# Shaping a nanobody against an antibiotic biosynthesis monooxygenase

The target is antibiotic biosynthesis monooxygenase from Actinomycetota: MIVRFWEARVAPGRLDEAVDWVHAHVLEMANQQGALRTELFTADADEATNNPARIVVLMRWAKKSAYLDPVIDTVAIERAHGWDFQSHG

The starting nanobody, numbered sequentially along its chain, is: QVQLVESGGGLVQPRGSLRLSCAASGFTDKIYSVSWYRQAPGKEREMVSTIYFRYGSTNYSDSVKGRFTISRDNAKNTVYLHMNSLKPEDTAVYYCNAFTPGGRPWGQGTQVTVSS

This is the structural model for those sequences.
Amino acid sequence: MIVRFWEARVAPGRLDEAVDWVHAHVLEMANQQGALRTELFTADADEATNNPARIVVLMRWAKKSAYLDPVIDTVAIERAHGWDFQSHG
Amino acid sequence: QVQLVESGGGLVQPRGSLRLSCAASGFTDKIYSVSWYRQAPGKEREMVSTIYFRYGSTNYSDSVKGRFTISRDNAKNTVYLHMNSLKPEDTAVYYCNAFTPGGRPWGQGTQVTVSS
Repeated sequence: MIVRFWEARVAPGRLDEAVDWVHAHVLEMANQQGALRTELFTADADEATNNPARIVVLMRWAKKSAYLDPVIDTVAIERAHGWDFQSHG
Repeated sequence: QVQLVESGGGLVQPRGSLRLSCAASGFTDKIYSVSWYRQAPGKEREMVSTIYFRYGSTNYSDSVKGRFTISRDNAKNTVYLHMNSLKPEDTAVYYCNAFTPGGRPWGQGTQVTVSS
């Protein structure tokens, strides 16, 4: 089983807009392409470490898929990256 | 398949107001967002405003921010564009576009003309 870990850095003050975008463009698209499970997580900005708010999506696949992360076309997301991991249970 | 029909366009004086409607039919329970675009003669189609259906967030192009409001009727499959303080520069064919699992269908458009 493959888990794709996708993380987005959220522009200041735009978390709600970013969540809407990620639900529509990442989570729902992964589900339609056969993801077994998808989960969306948020973290608030951390002023102590100067870290912005973040969104994480975990996508579970039976095997490596042809899924491609969408192009970022919202100002609510400053950047995003994804990585594939092998699940060991 | 989702089908979209725009309505509410017309001739209006500067500083006037107009409400456009985008009525959706078909498999509408899977719409993620609806956007309004516009295209003036000889220009490229440009985004005006978007509303997302899950949490209701909205955005606007700089040219309409503060003058236009996008909204959705929860009881109907209809998205509105409330246009206030209209300017001659707002003259265009206005199109709605839905983001769905099956693609991005367009409506046929409705003409808005702002004249002195």

All structures and effects on binding here are computed predictions, untested by experiment.

## 1. p.Tyr52Phe and p.Pro101Val

The binder's Tyr52, in CDR2, rests against target Asp20, Trp21, Ala24 and His25, while its Pro101, in CDR3, meets target Gln32. What happens when they become phenylalanine and valine?

The candidate ranks far worse than the starting design, which remains the running best. It has no reliable placement on the target, and either mutation could be responsible.

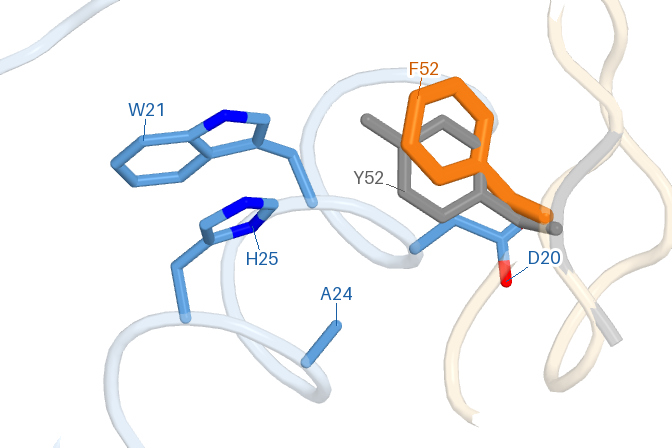
The p.Tyr52Phe mutation is overlaid on the earlier pose near Asp20, Trp21, Ala24 and His25, with the old side chain gray, the new one orange and target residues blue. The close-ups each come from a single predicted structure, whose polar contacts are dashed; the text follows the consensus of the predictions, so the two can differ.

## 2. p.Tyr55Thr

In CDR2, Tyr55 touches target Val19 and Asp20, with a backbone hydrogen bond to the latter. How does the smaller threonine compare?

It is predicted to diminish binding. Thr55 hydrogen-bonds to Asp20 but misses Val19. Binder Arg54 trades its hydrogen bond to target His23 for a salt bridge with Asp20, and other contacts shift, suggesting that the ring helps seat this loop.

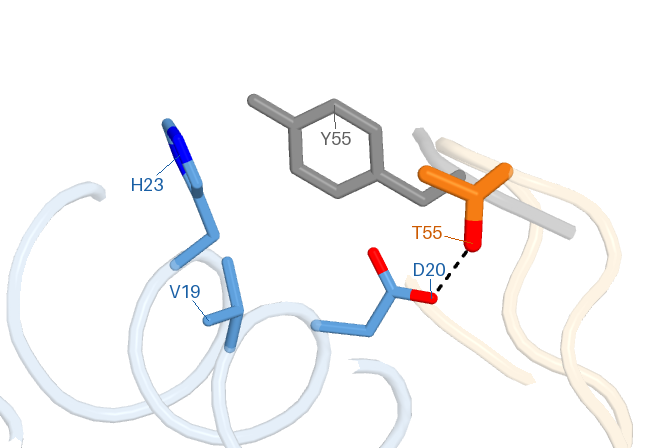
The p.Tyr55Thr mutation is shown with target Val19, Asp20 and His23.

## 3. p.Pro101Ala

Pro101 leans on target Gln32. What does trimming it to alanine do?

The change is predicted to be neutral and is not kept. Ala101 only grazes Gln32, and binder Tyr52 slips off target His25, so these contacts seem to contribute little.

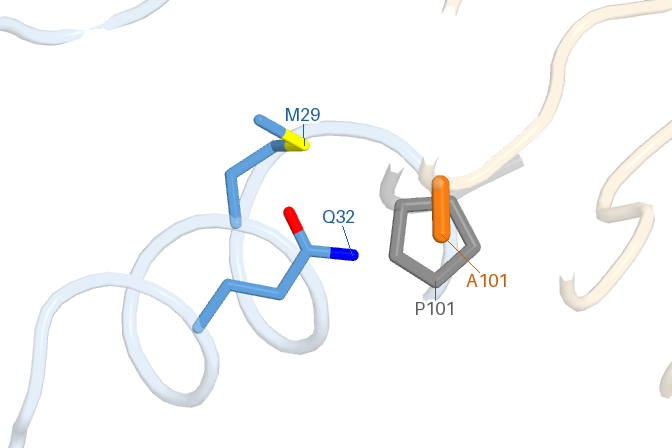
The p.Pro101Ala mutation is shown with target Met29 and Gln32.

## 4. p.Gly56Ile and p.Ser57Ile

In CDR2, Gly56 skims target Asp20, while Ser57 touches Glu17 and hydrogen-bonds to Asp20 through backbone and side chain. How do two isoleucines fare here?

The candidate is far inferior by the score, and its position is uncertain. Lost hydrogen bonding or crowding beside the carboxylate could explain this.

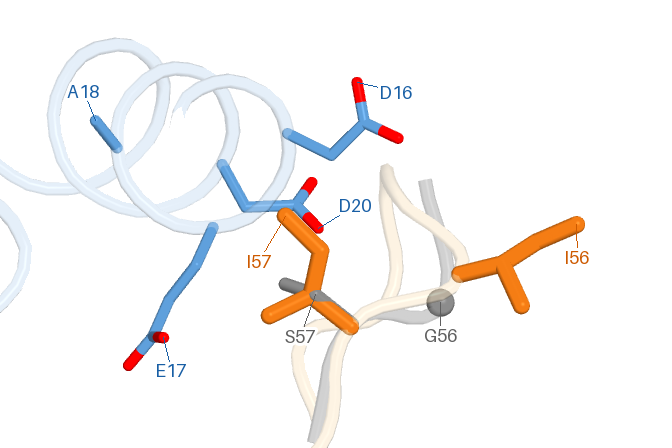
The p.Gly56Ile and p.Ser57Ile mutations are overlaid on the earlier pose near target Asp16, Glu17, Ala18 and Asp20.

## 5. p.Gly56Tyr

Gly56 makes only glancing contact with target Asp20. What follows from placing a tyrosine there?

This is predicted to be severely damaging, and no convincing complex emerges. The loop may need glycine's small size or its unusual backbone freedom.

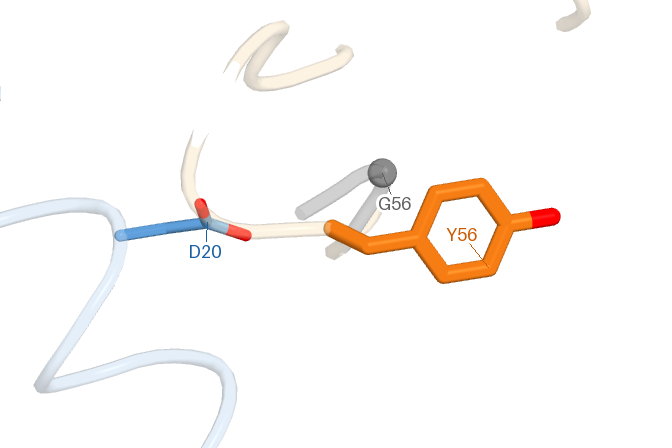
The p.Gly56Tyr mutation is overlaid on the earlier pose beside target Asp20.

## 6. p.Tyr52Thr and p.Arg54His

Tyr52 covers target Asp20, Trp21, Ala24 and His25, and its CDR2 neighbor Arg54 hydrogen-bonds to target His23. What if they become threonine and histidine?

The pair ranks worse, with no trustworthy binding geometry. Both replacements have less reach, but their effects cannot be separated.

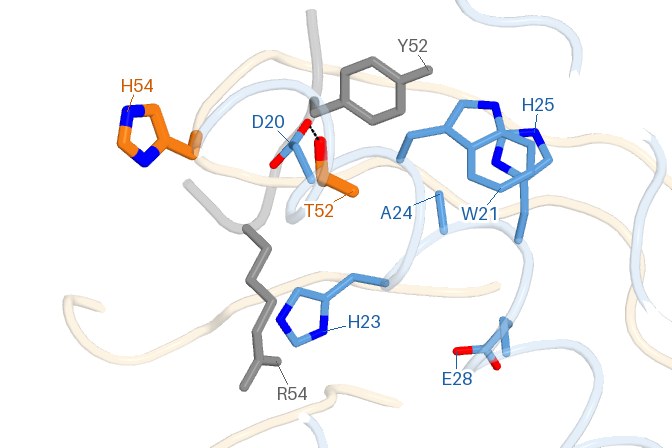
The p.Tyr52Thr and p.Arg54His mutations are shown with target Asp20, Trp21, His23, Ala24, His25 and Glu28.

## 7. p.Pro101Thr

How does threonine serve in place of Pro101, against target Gln32?

It is predicted to be deleterious, leaving the docking unresolved. Since alanine is tolerated, losing proline is probably not the cause. Threonine, like the earlier valine, branches next to the backbone, which may not suit this loop.

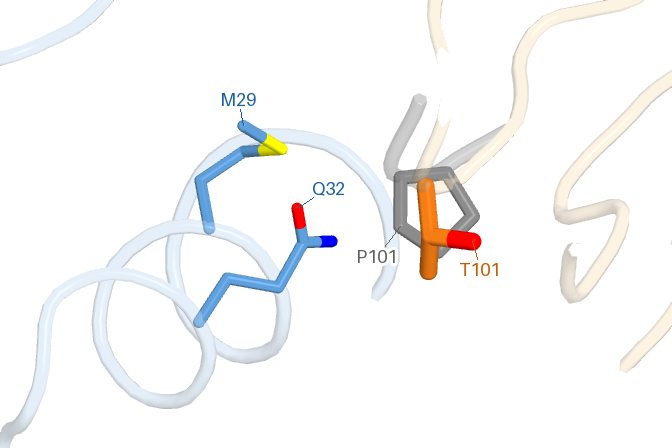
The p.Pro101Thr mutation is shown with target Met29 and Gln32.

## 8. p.Tyr52Trp and p.Arg104Asn

Tyr52 lies along the target helix from Asp20 to His25, and CDR3's Arg104 hydrogen-bonds to that histidine. What comes of a larger ring at 52 and a shorter, uncharged residue at 104?

The candidate ranks far worse and cannot be placed reliably. Tryptophan may not fit, or asparagine may fall short of the target.

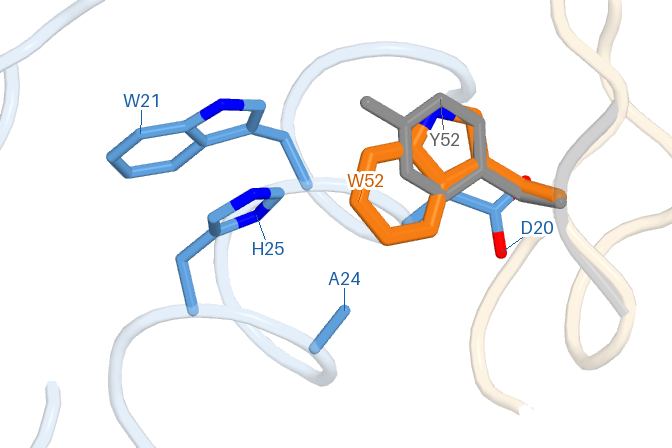
The p.Tyr52Trp mutation is overlaid on the earlier pose near target Asp20, Trp21, Ala24 and His25.

## 9. p.Tyr52Ser

What happens if serine alone replaces Tyr52 against target Asp20, Trp21, Ala24 and His25?

Binding is predicted to diminish sharply, and the arrangement becomes uncertain. This mutation isolates position 52: a hydroxyl on a short side chain apparently cannot stand in for tyrosine's broad surface.

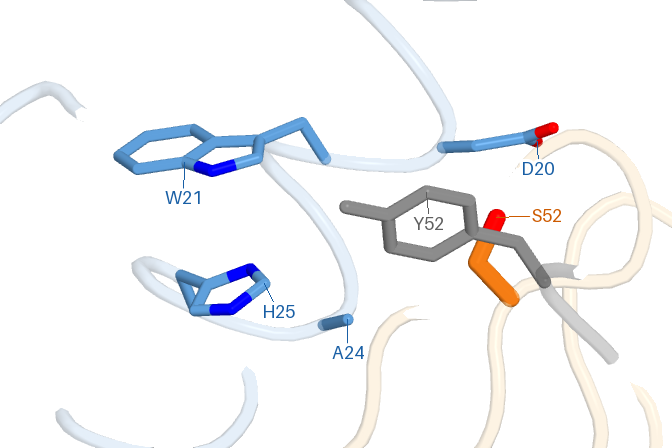
The p.Tyr52Ser mutation is shown with target Asp20, Trp21, Ala24 and His25.

## 10. p.Gly56Leu

Gly56 brushes target Asp20. How does a flexible, nonpolar leucine do there?

It is far inferior by the score, without a dependable complex. Aromatic and aliphatic replacements fare alike, pointing to limited room or a backbone shape that needs glycine.

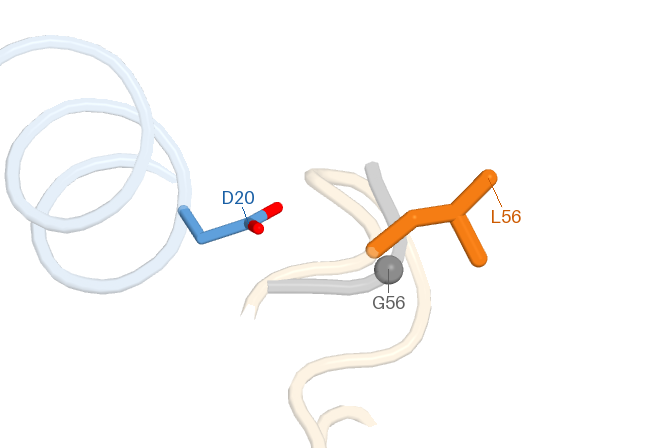
The p.Gly56Leu mutation is overlaid on the earlier pose beside target Asp20.

## 11. p.Tyr32Leu

In CDR1, Tyr32 contacts target Ala24, Glu28 and Met29 and hydrogen-bonds to Gln32. What does exchanging it for leucine do?

The mutation is predicted to boost binding, and this candidate becomes the running best. Leu32 retains only Ala24 and Glu28, so the contacts do not explain the gain. Perhaps a compact hydrophobic group settles more comfortably against the helix.

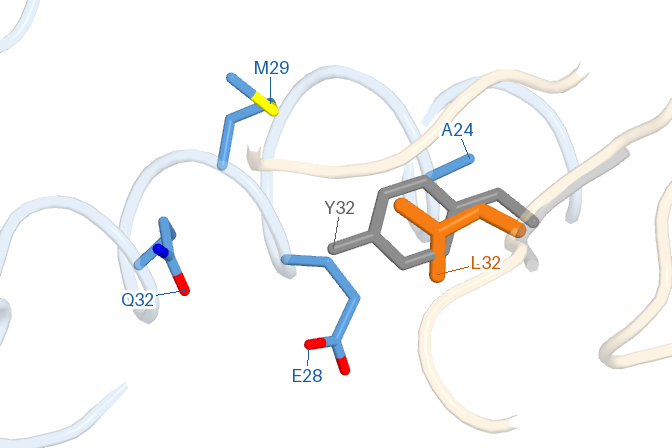
The p.Tyr32Leu mutation is shown with target Ala24, Glu28, Met29 and Gln32.

## 12. p.Ser57Asn and p.Asn59Tyr

Ser57 hydrogen-bonds to target Asp20, and Asn59, further along CDR2, now does so to target Glu17. How do asparagine at 57 and tyrosine at 59 compare?

The candidate is superior by the score, and both mutations join Leu32 in the running best. Asn57 keeps a hydrogen bond to Asp20. Tyr59 lies across Asp16, Glu17 and Asp20, hydrogen-bonding to Asp20 and the backbone of Asp16. Elsewhere, binder Arg104 gains a salt bridge with target Asp73, while binder Tyr55 loses its contacts. Hydrogen-bond donors plausibly suit this acidic patch, though neither mutation can be credited alone.

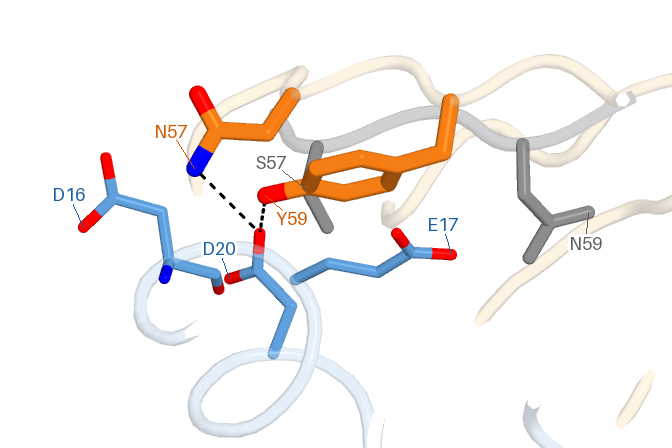
The p.Ser57Asn and p.Asn59Tyr mutations are shown with target Asp16, Glu17 and Asp20.

## 13. p.Leu32Val and p.Arg54Ser

Leu32 sits against target Ala24 and Glu28, and Arg54 hydrogen-bonds to target His23. What does shortening both do?

The pair is predicted to be strongly deleterious, with no clear binding mode. Either side chain may now be too short to meet the helix.

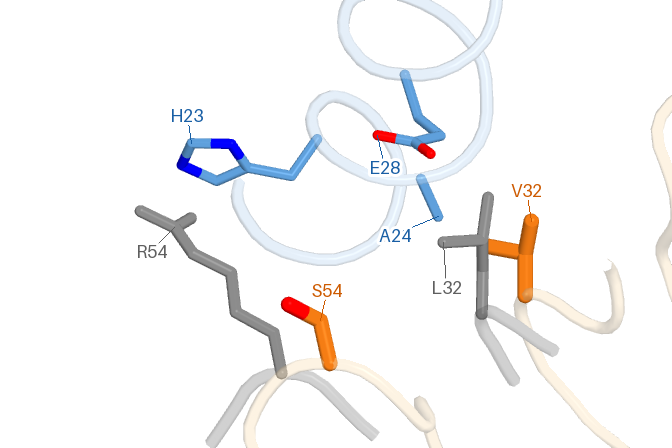
The p.Leu32Val and p.Arg54Ser mutations are shown with target His23, Ala24 and Glu28.

## 14. p.Arg54Lys and p.Tyr59Asp

Arg54 engages target His23, while Tyr59 spans target Asp16, Glu17 and Asp20. Where do lysine and aspartate leave the design?

It ranks far worse, and its placement is doubtful. Aspartate would face three carboxylates, making repulsion plausible, although lysine may also contribute.

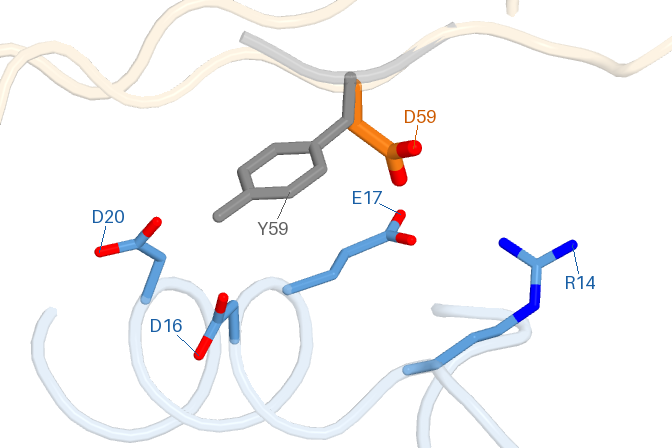
The p.Tyr59Asp mutation is overlaid on the earlier pose near target Arg14, Asp16, Glu17 and Asp20.

## 15. p.Tyr52Ser and p.Asn57Ser

Tyr52 now contacts target Asp20, Trp21 and Ala24, and Asn57 hydrogen-bonds to Asp20. What happens with serine at both positions?

The change is predicted to be highly damaging, and no credible docking appears. The earlier result for p.Tyr52Ser alone could account for this, so little can be inferred about position 57.

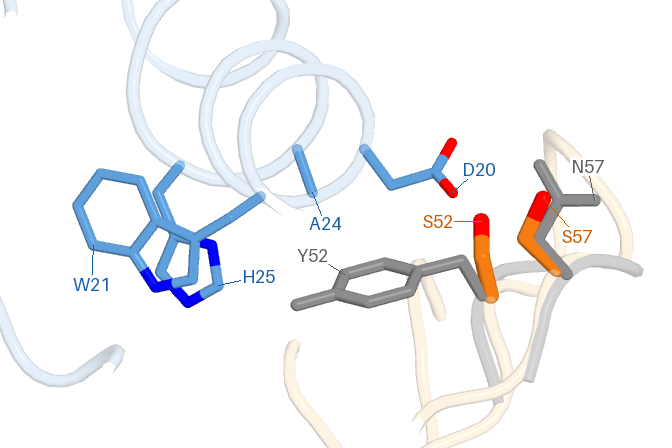
The p.Tyr52Ser and p.Asn57Ser mutations are overlaid on the earlier pose near target Asp20, Trp21, Ala24 and His25.

## 16. p.Leu32Asn

Leu32 touches target Ala24 and Glu28. How does asparagine, similar in shape but polar, perform?

It is far inferior by the score, leaving the interface undefined. Tyrosine and leucine both offer substantial nonpolar surface, which Ala24 and the carbon chain of Glu28 probably favor.

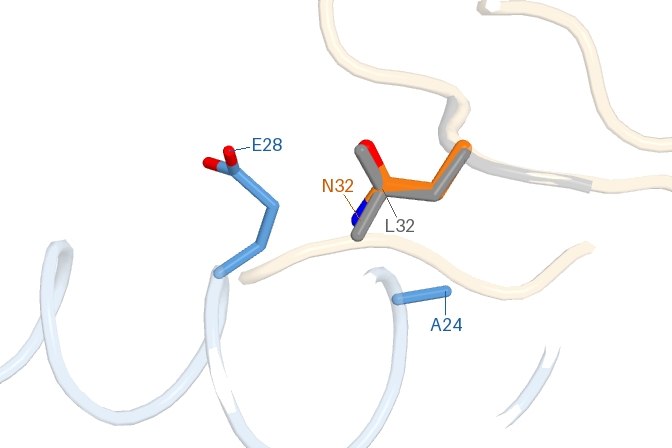
The p.Leu32Asn mutation is overlaid on the earlier pose near target Ala24 and Glu28.

## 17. p.Pro101Phe

Pro101 still meets target Gln32. What does a phenylalanine do here?

It is predicted to be advantageous and is kept. Phe101 reaches target Glu28 and Met29 as well as Gln32. Unlike valine or threonine, it branches further from the backbone, which may let the loop accommodate it while the ring covers more of the helix.

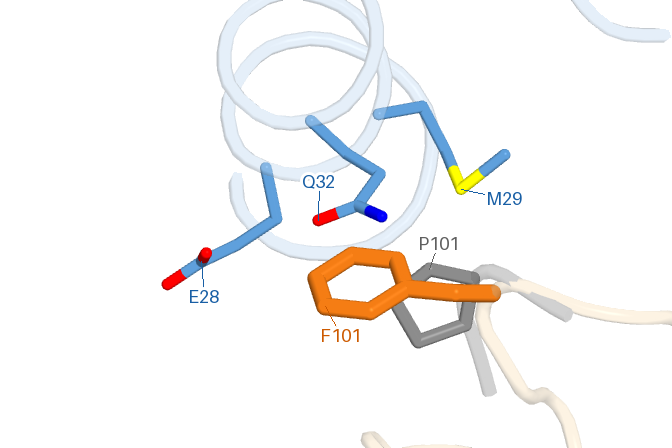
The p.Pro101Phe mutation is shown with target Glu28, Met29 and Gln32.

## What this target wants from a binder

The best design carries p.Tyr32Leu, p.Ser57Asn, p.Asn59Tyr and p.Pro101Phe. It ranks far better than the start and has a confidently modeled interface.

Its sequence is: QVQLVESGGGLVQPRGSLRLSCAASGFTDKILSVSWYRQAPGKEREMVSTIYFRYGNTYYSDSVKGRFTISRDNAKNTVYLHMNSLKPEDTAVYYCNAFTFGGRPWGQGTQVTVSS

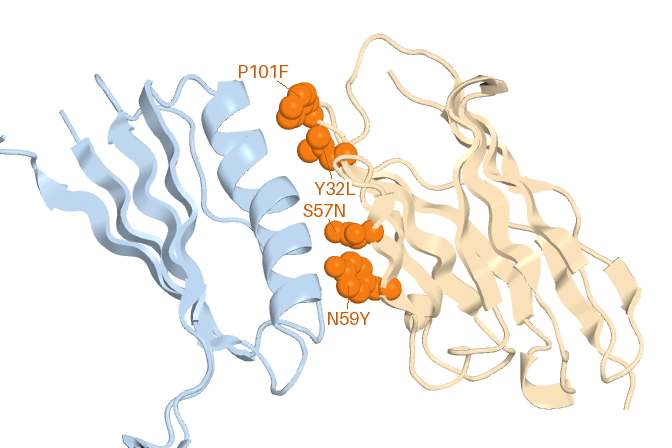
The final complex shows the target in pale blue and the binder in pale orange, with the side chains that differ from the start as orange spheres.

The predictions favor uncharged hydrogen-bond donors against the target's acidic Asp16, Glu17 and Asp20, supplied together by binder Asn57 and Tyr59. Further along the helical surface they favor nonpolar cover: binder Tyr52 on Trp21 and Ala24, Leu32 on Ala24 and Glu28, and Phe101 on Glu28, Met29 and Gln32. Binder Phe99, never varied, also covers Ala24, His25 and Met29. Binder Arg54 and Arg104 reach target His23 and Asp73, although neither is tested alone.

In the binder, the predictions argue against bulk at Gly56, a small residue at 52, asparagine at 32, and threonine at 55 or 101. Less certainly, they disfavor a negative charge at 59, facing the acidic patch.